# Redesigning a minibinder against a Phd/YefM antitoxin

The target is a Phd/YefM family antitoxin from a type II toxin-antitoxin system in Bacillota.

Target sequence: MIIKSSTTLRNDYTQISNLAHEKQEPIYITKNGEGDLVIMSIDAFERREELIRLKAQLDAAEQSRLSGEPTVSIDEARKRLAKKYDV

The starting binder is a helical protein of 91 residues: SEEEEKEEDFKILKKLLEILKKQEELPPDIRKLIDRKMEGATPDDVSHLVEILMILADYLMEEAKKNGEDSDSVETVRRVISFFEERFRSR

Predicted structure:
């Protein structure tokens, strides 16, 4: 966990920015000893959103299996992948 | 028979998923989630394994291309997709 003060953010934005980009981790900003902000590089944030979406897709597939709902046919899956990835 | 065909399809899909699951670009907690979903699967779940394969192939291709369009990971995912397409063409 990377923790920095709001004073550090105000006085040394470059240090905060470099840490966020190099570590690709959230930086927690404190103000008066309390948590105030979370700072992330745009890339780190977008990657986090992508992983949330991936987990949701896998959970949805599991729910379809458990409920017996229709899923994509093997033939439809084959056609989609072949078109998308030139196979 | 149809039951024998479903069993063979299931075994093939599990092998393809094992290959995809082991790619370095797959986060460990996602790999563990896939392990749990595969552990509970039976030959009656072939369509659901195909859905998982599509989800993983899409994710891994996008992640692996960050290391170059000709990286080892891109080639591996492409070969899995090619094998899947050829093997199931007449299904």
């Amino acid at each position: 966990m990377i923790i920095k003060s709001s004073t550090t953010l105000r006085n040394d934005y470059t240090q905060i920015s470099n840490l966020a980009h190099e570590k690709q981790e959230p930086i927690y900003i404190t103000k008066n000893g309390e948590g105030d902000l979370v700072i992330m590089s745009i890339d780190a944030f977008e990657r986090r959103e992508e992983l949330i979406r991936l987990k949701a897709q896998l959970d949805a597939a599991e729910q379809s299996r458990l409920s017996g709902e229709p899923t994509v046919s093997i033939d439809e899956a084959r056609k989609r992948l072949a078109k998308k990835y030139d196979v | 028979s149809e039951e024998e065909e479903k069993e063979e399809d299931f075994k093939i899909l599990k092998k393809l998923l094992e290959i995809l699951k082991k790619q370095e670009e797959l986060p460990p907690d996602i790999r563990k989630l896939i392990d749990r979903k595969m552990e509970g699967a039976t030959p009656d779940d072939v369509s659901h394994l195909v859905e998982i394969l599509m989800i993983l192939a899409d994710y891994l291709m996008e992640e692996a291309k960050k290391n170059g369009e000709d990286s080892d990971s891109v080639e591996t995912v492409r070969r899995v997709i090619s094998f899947f397409e050829e093997r199931f063409r007449s299904r």

The site is the target's helical C-terminal region, roughly E50 to V87, where hydrophobic side chains alternate with charged ones. All structures and outcomes here come from computational prediction, and real binding may differ.

Each mutant is built on the incumbent, the best design so far, and compared with it. Mutations are always in the binder.

## 1. What do V50I, R78Q and I81D do?

The mutant ranks far lower, with no reliable pose. In the starting binder, V50 rests against target I74, R78 only grazes the target, and I81 meets target L81, Y85 and V87. A charge in that hydrophobic patch is a plausible cause, though it is not tested alone.

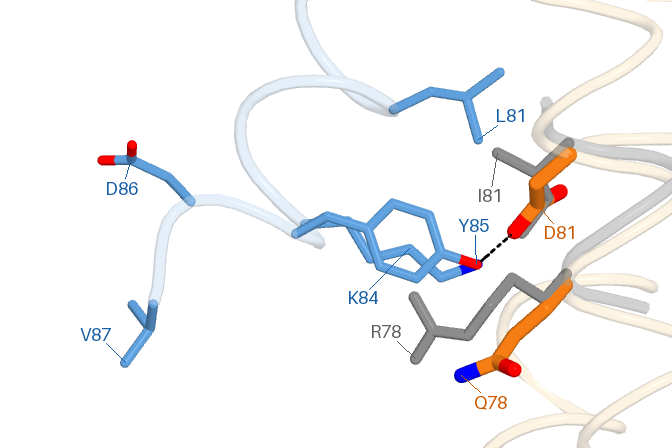
Binder I81D and R78Q near target L81, Y85 and V87, with old side chains gray, new ones orange and target residues blue. The close-ups each come from a single predicted structure, whose polar contacts are dashed; a bond that most other predictions lack is treated as absent in the text.

## 2. How do I34V and R89M fare?

They give a poorer predicted binder. Binder residue 34 still brushes target L58, and methionine keeps arginine's contact with target R78. Binder S47 gains a hydrogen bond to target T71, but binder E85 loses its salt bridge to target R78, which may contribute.

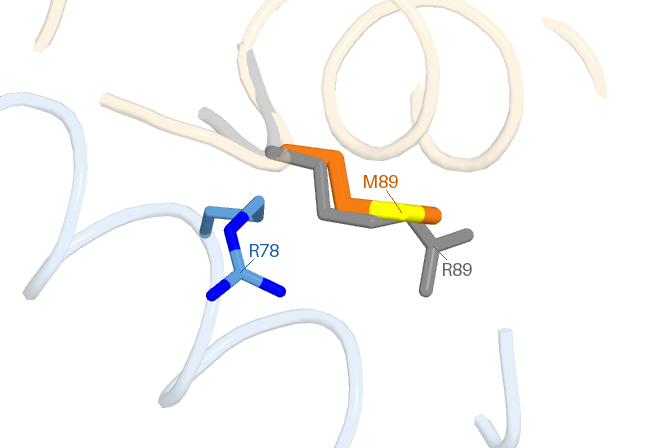
Binder R89M beside target R78.

## 3. What follows from D29E and D58K?

This pair is predicted to bind worse. Binder E29 gains a salt bridge to target K55. However, binder D58 pairs with target R80 and K84 and hydrogen-bonds to target Y85, while lysine merely lies against K84. Reversing the charge beside these basic residues probably outweighs the gain.

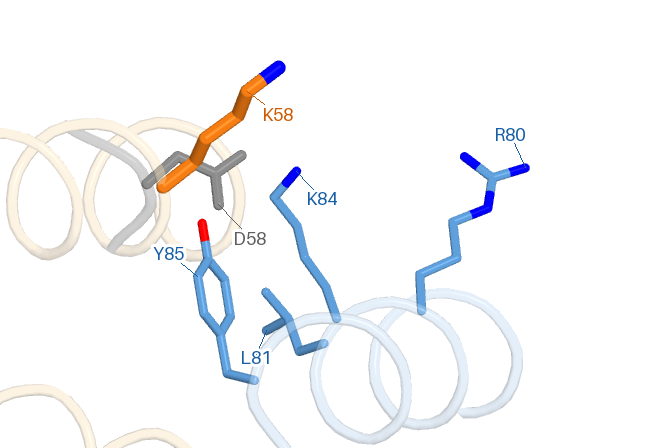
Binder D58K near target R80, K84 and Y85.

## 4. What happens with I30R and D45E?

Predicted binding is far worse, and no dependable pose emerges. In the incumbent, I30 contacts target L54 and K55, and D45 forms a salt bridge with target R65. Arginine may be repelled by K55, or the longer acid may fit poorly.

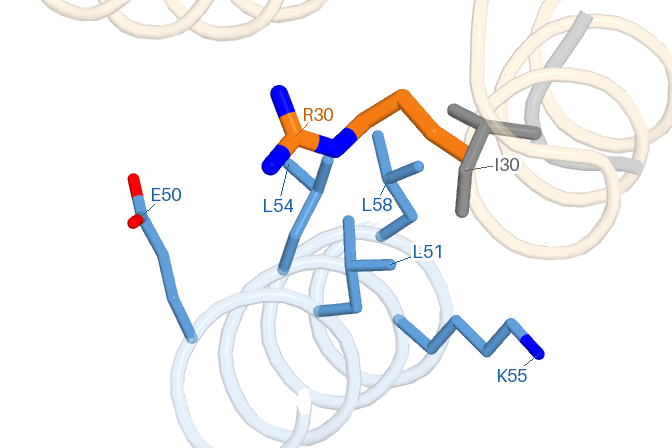
Binder I30R, laid onto the earlier design's pose, near target L54 and K55.

## 5. Where do M61W, E62K and E85N lead?

The mutant ranks higher and becomes the incumbent, carrying all three mutations forward. Binder W61 offers target Y85 a broad aromatic surface in place of methionine. Binder N85 trades a salt bridge with target R78 for a hydrogen bond and also touches target V87, while binder residue 62 stays out of steady contact. Binder G40 and E51 gain hydrogen bonds to target R65 and T71. No single mutation can be credited.

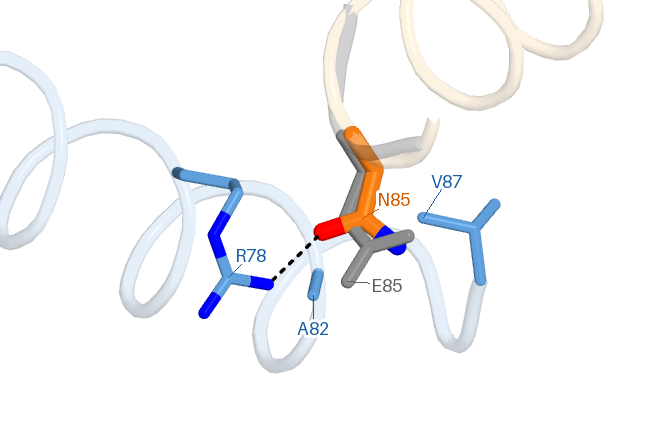
Binder E85N near target R78, A82 and V87.

## 6. What is the effect of I30E and E63D?

The rank is about the same, so the incumbent stays. Binder E30 keeps the contact with target L54 but not K55. Binder residue 63, previously close to the like-charged target E50, now pairs with target R47. These effects may cancel.

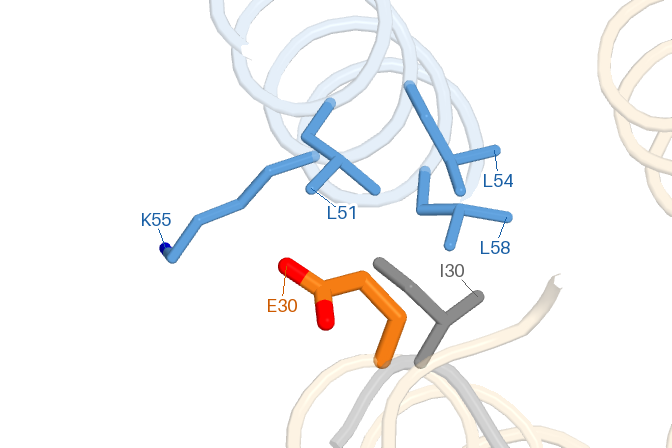
Binder I30E near target L54 and K55.

## 7. What about V77W, R78Y and I81N?

This is a far poorer predicted binder, with no trustworthy pose. Binder residues 77 and 78 contribute little contact in the incumbent, whereas I81 sits against target L81 and Y85. Polar asparagine may suit that surface badly, though the added aromatic bulk could also interfere.

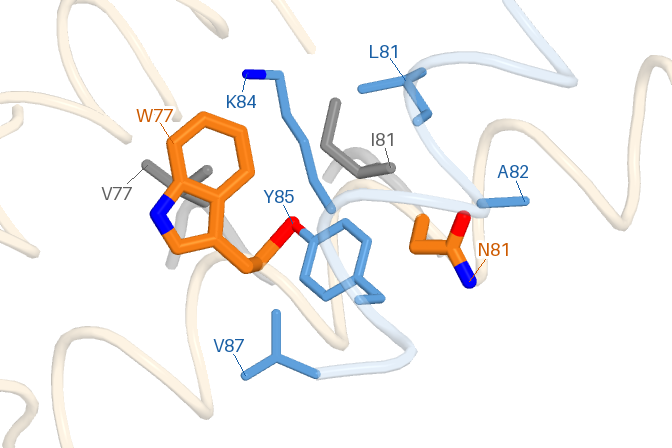
Binder I81N and V77W near target L81 and Y85.

## 8. How do H48Q, E51L and M54L compare?

They rank far lower. Binder Q48 hydrogen-bonds to target R65 but gives up histidine's contacts with target S64, E69 and T71. Binder L51 cannot make glutamate's hydrogen bond to target T71, and binder L54 no longer reaches target R80. Losing the polar contacts around the target's loop may be costly.

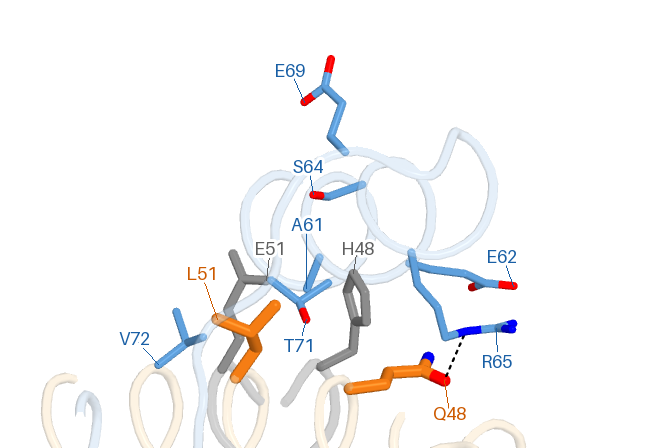
Binder H48Q and E51L near target R65, E69 and T71.

## 9. What do I81E and R91Y change?

The mutant is predicted to bind far worse. Binder E81 gains a salt bridge to target K84 and a hydrogen bond to target Y85, and binder Y91 reaches target I74. Yet binder D58 loses its bonds to K84 and Y85. The new acid may compete with D58 while putting a charge against hydrophobic target L81.

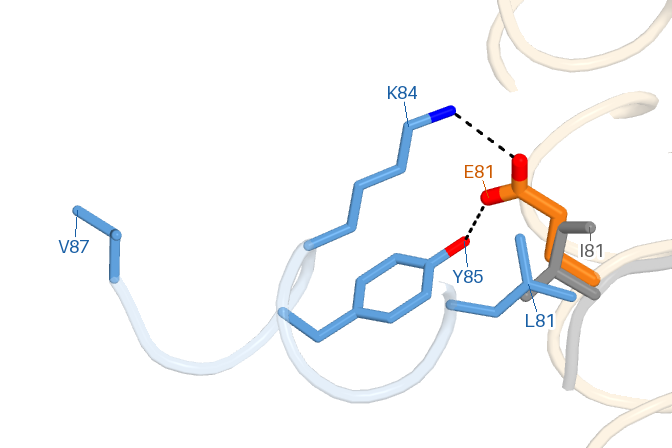
Binder I81E near target L81, K84 and Y85.

## 10. How does the binder respond to I81W and S82I?

It ranks lower. Binder W81 adds contact with target A82 and a hydrogen bond to the backbone of target L81, while binder I82 settles against target V87. The hydrogen bonds from binder G40 to target R65 and binder D58 to target Y85 disappear, suggesting that the extra bulk shifts the fit.

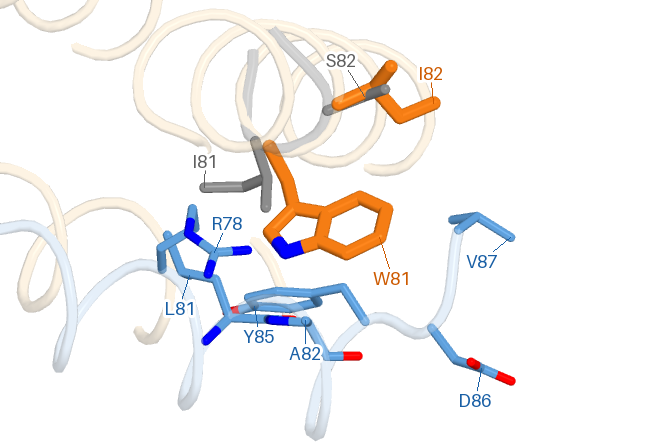
Binder I81W and S82I near target L81, A82, Y85 and V87.

## 11. What comes of M54Y and W61T?

The result is a far poorer predicted binder. Binder M54 spans target A77, R80 and L81, but tyrosine touches only L81. Binder T61 loses tryptophan's contact with target Y85. A rigid ring and a short side chain seem to cover this helix less well.

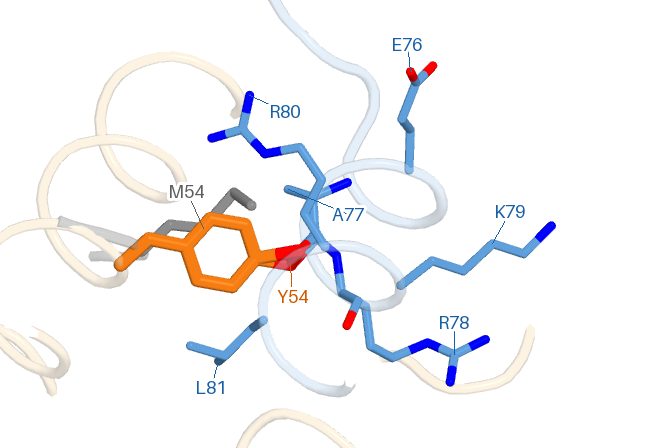
Binder M54Y near target A77, R80 and L81.

## 12. What do H48E, E51Q and S82G bring?

They are predicted to bind worse. Binder E48 forms a salt bridge with target R65 but approaches the like-charged target E62 and loses histidine's loop contacts. Binder Q51 touches target T71 without the hydrogen bond, and binder residue 82 remains peripheral. Weaker anchoring at the target's loop is again a possible explanation.

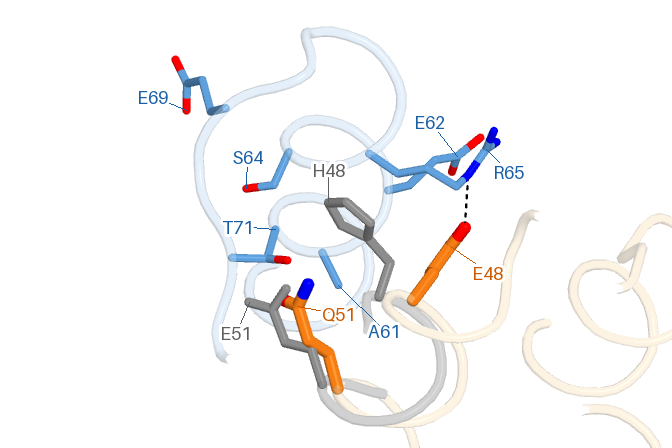
Binder H48E and E51Q near target E62, R65 and T71.

## 13. How do I55V and F88Q turn out?

The mutant ranks far lower. Binder V55 still meets target Q57 and L58, and binder Q88 still meets target I74 while adding target R78. Binder G40 loses its bond to target R65, but the contacts hardly explain so large a drop. Reduced hydrophobic surface may matter.

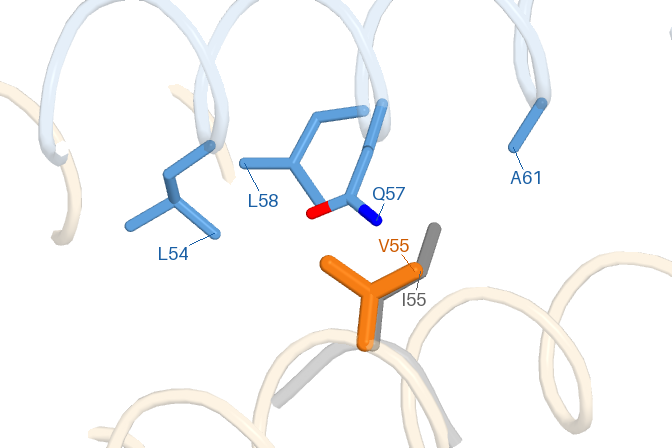
Binder I55V near target Q57 and L58.

## 14. What results from N85V and R91L?

Predicted binding is essentially unchanged, and neither mutation is kept. Binder V85 gives up the hydrogen bond to target R78 but adds contact with target L81 and A82, perhaps an even trade. Binder residue 91 goes from grazing target D75 to having no steady partner.

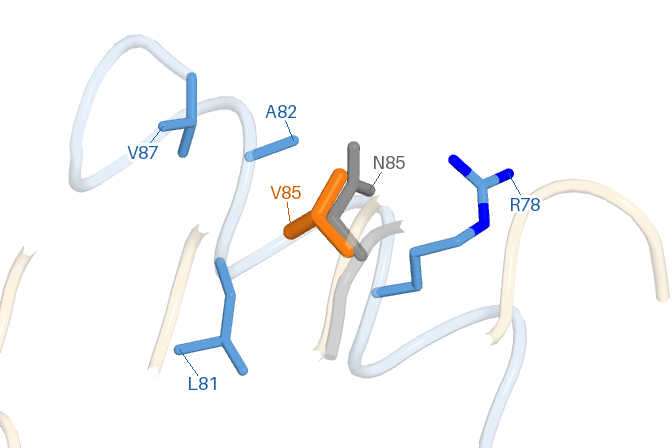
Binder N85V near target R78, L81, A82 and V87.

## 15. Where do K37S, N85W and R91K leave the design?

It ranks about level with the incumbent, which stays. Binder S37 replaces lysine's contacts, including a salt bridge to target D59, with a hydrogen bond to target E62. Binder W85 lies against target R78, A82 and V87, and binder K91 reaches target I74. Position 85 appears to accept quite different side chains.

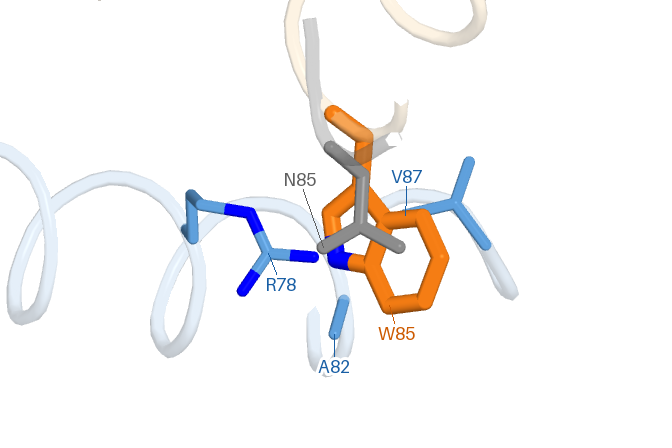
Binder N85W near target R78, A82 and V87.

## 16. What happens with K37Q and Y59F?

This mutant is a better predicted binder and becomes the incumbent with both mutations. Binder Q37 drops the salt bridge to target D59 but keeps the hydrogen bond to target L58's backbone. Binder F59 retains tyrosine's contacts with target E50, L51 and L54. Removing a hydroxyl beside leucines may help, but the contacts do not reveal which mutation matters.

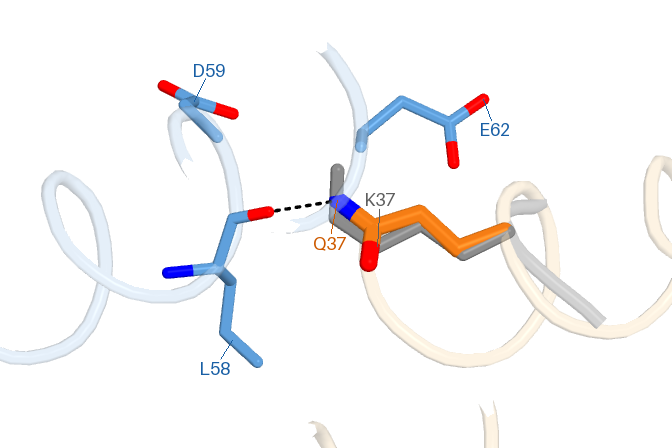
Binder K37Q near target L58, D59 and E62.

## 17. What is the effect of E25D and G40A?

The rank barely moves, and the incumbent remains. Binder D25 gains a backbone hydrogen bond to target R47, while binder A40 loses glycine's to target R65. That bond to R65 therefore seems dispensable here.

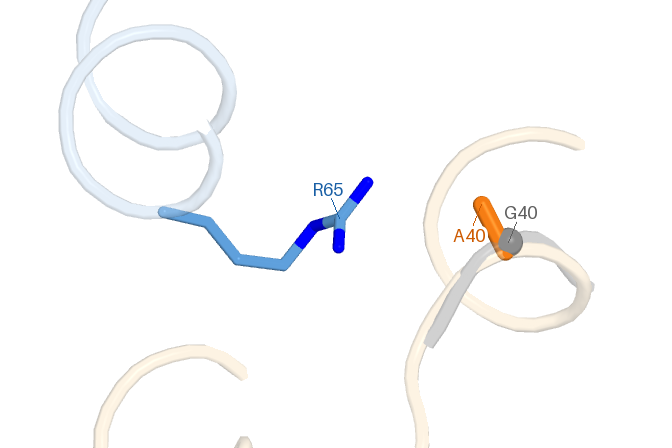
Binder G40A beside target R65.

## 18. How do L33F, Q37L and A57G fare?

They are predicted to bind worse. Binder F33 extends from target L58 to E62, but binder L37 cannot hydrogen-bond to L58's backbone as glutamine does. Binder G57 keeps its backbone bond to target Y85 while losing alanine's packing there. Either loss could contribute.

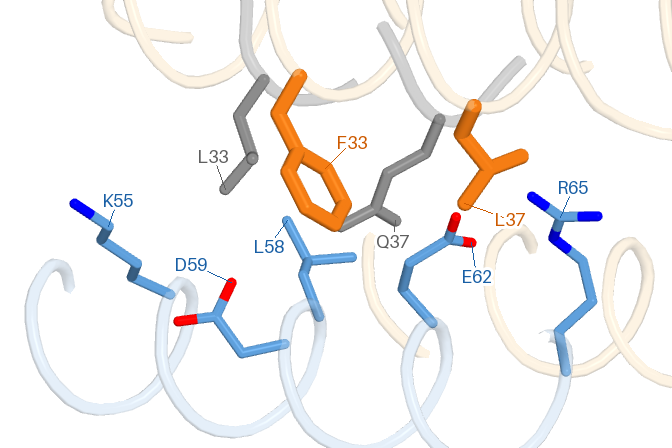
Binder L33F and Q37L near target L58 and E62.

## Which design is best overall?

Mutant 16 ranks far higher than the start and has a confidently predicted interface. It carries K37Q, Y59F, M61W, E62K and E85N.

Final sequence: SEEEEKEEDFKILKKLLEILKKQEELPPDIRKLIDRQMEGATPDDVSHLVEILMILADFLWKEAKKNGEDSDSVETVRRVISFFNERFRSR

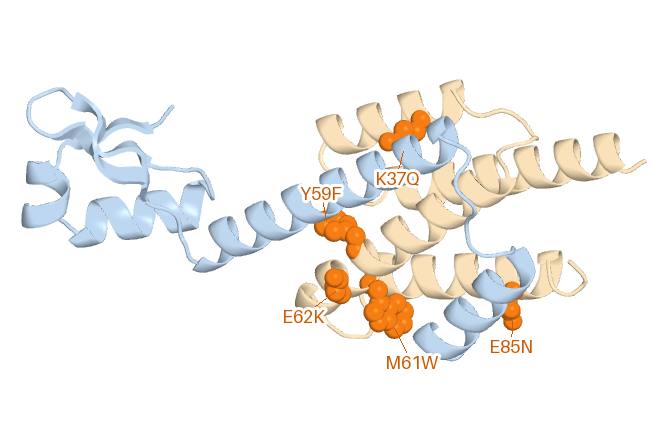
The final complex, with the target pale blue, the binder pale orange and side chains that differ from the start as orange spheres.

## What does this target want from a binder?

Since mutations come in groups, preferences at single positions are inferences. The predictions favor hydrophobic coverage of both target helices. Binder I55 and F59 cover target L58, L54 and L51. Binder M54, W61, I81, F84 and F88 cover the face running through target I74, A77, L81 and Y85, with flexible methionine favored at 54 and medium-sized isoleucine at 81.

Around this core, the predictions favor an acid at binder 58 facing target K84, histidine and glutamate at binder 48 and 51 near the target's loop, and a polar residue such as glutamine at binder 37. Binder positions 85 and 91 appear tolerant.

They disfavor polar or bulky replacements at binder 81, a positive charge at 58, and smaller or more polar side chains at 55, 61 and 88. A new salt bridge does not guarantee better predicted binding, especially when established contacts are lost with it.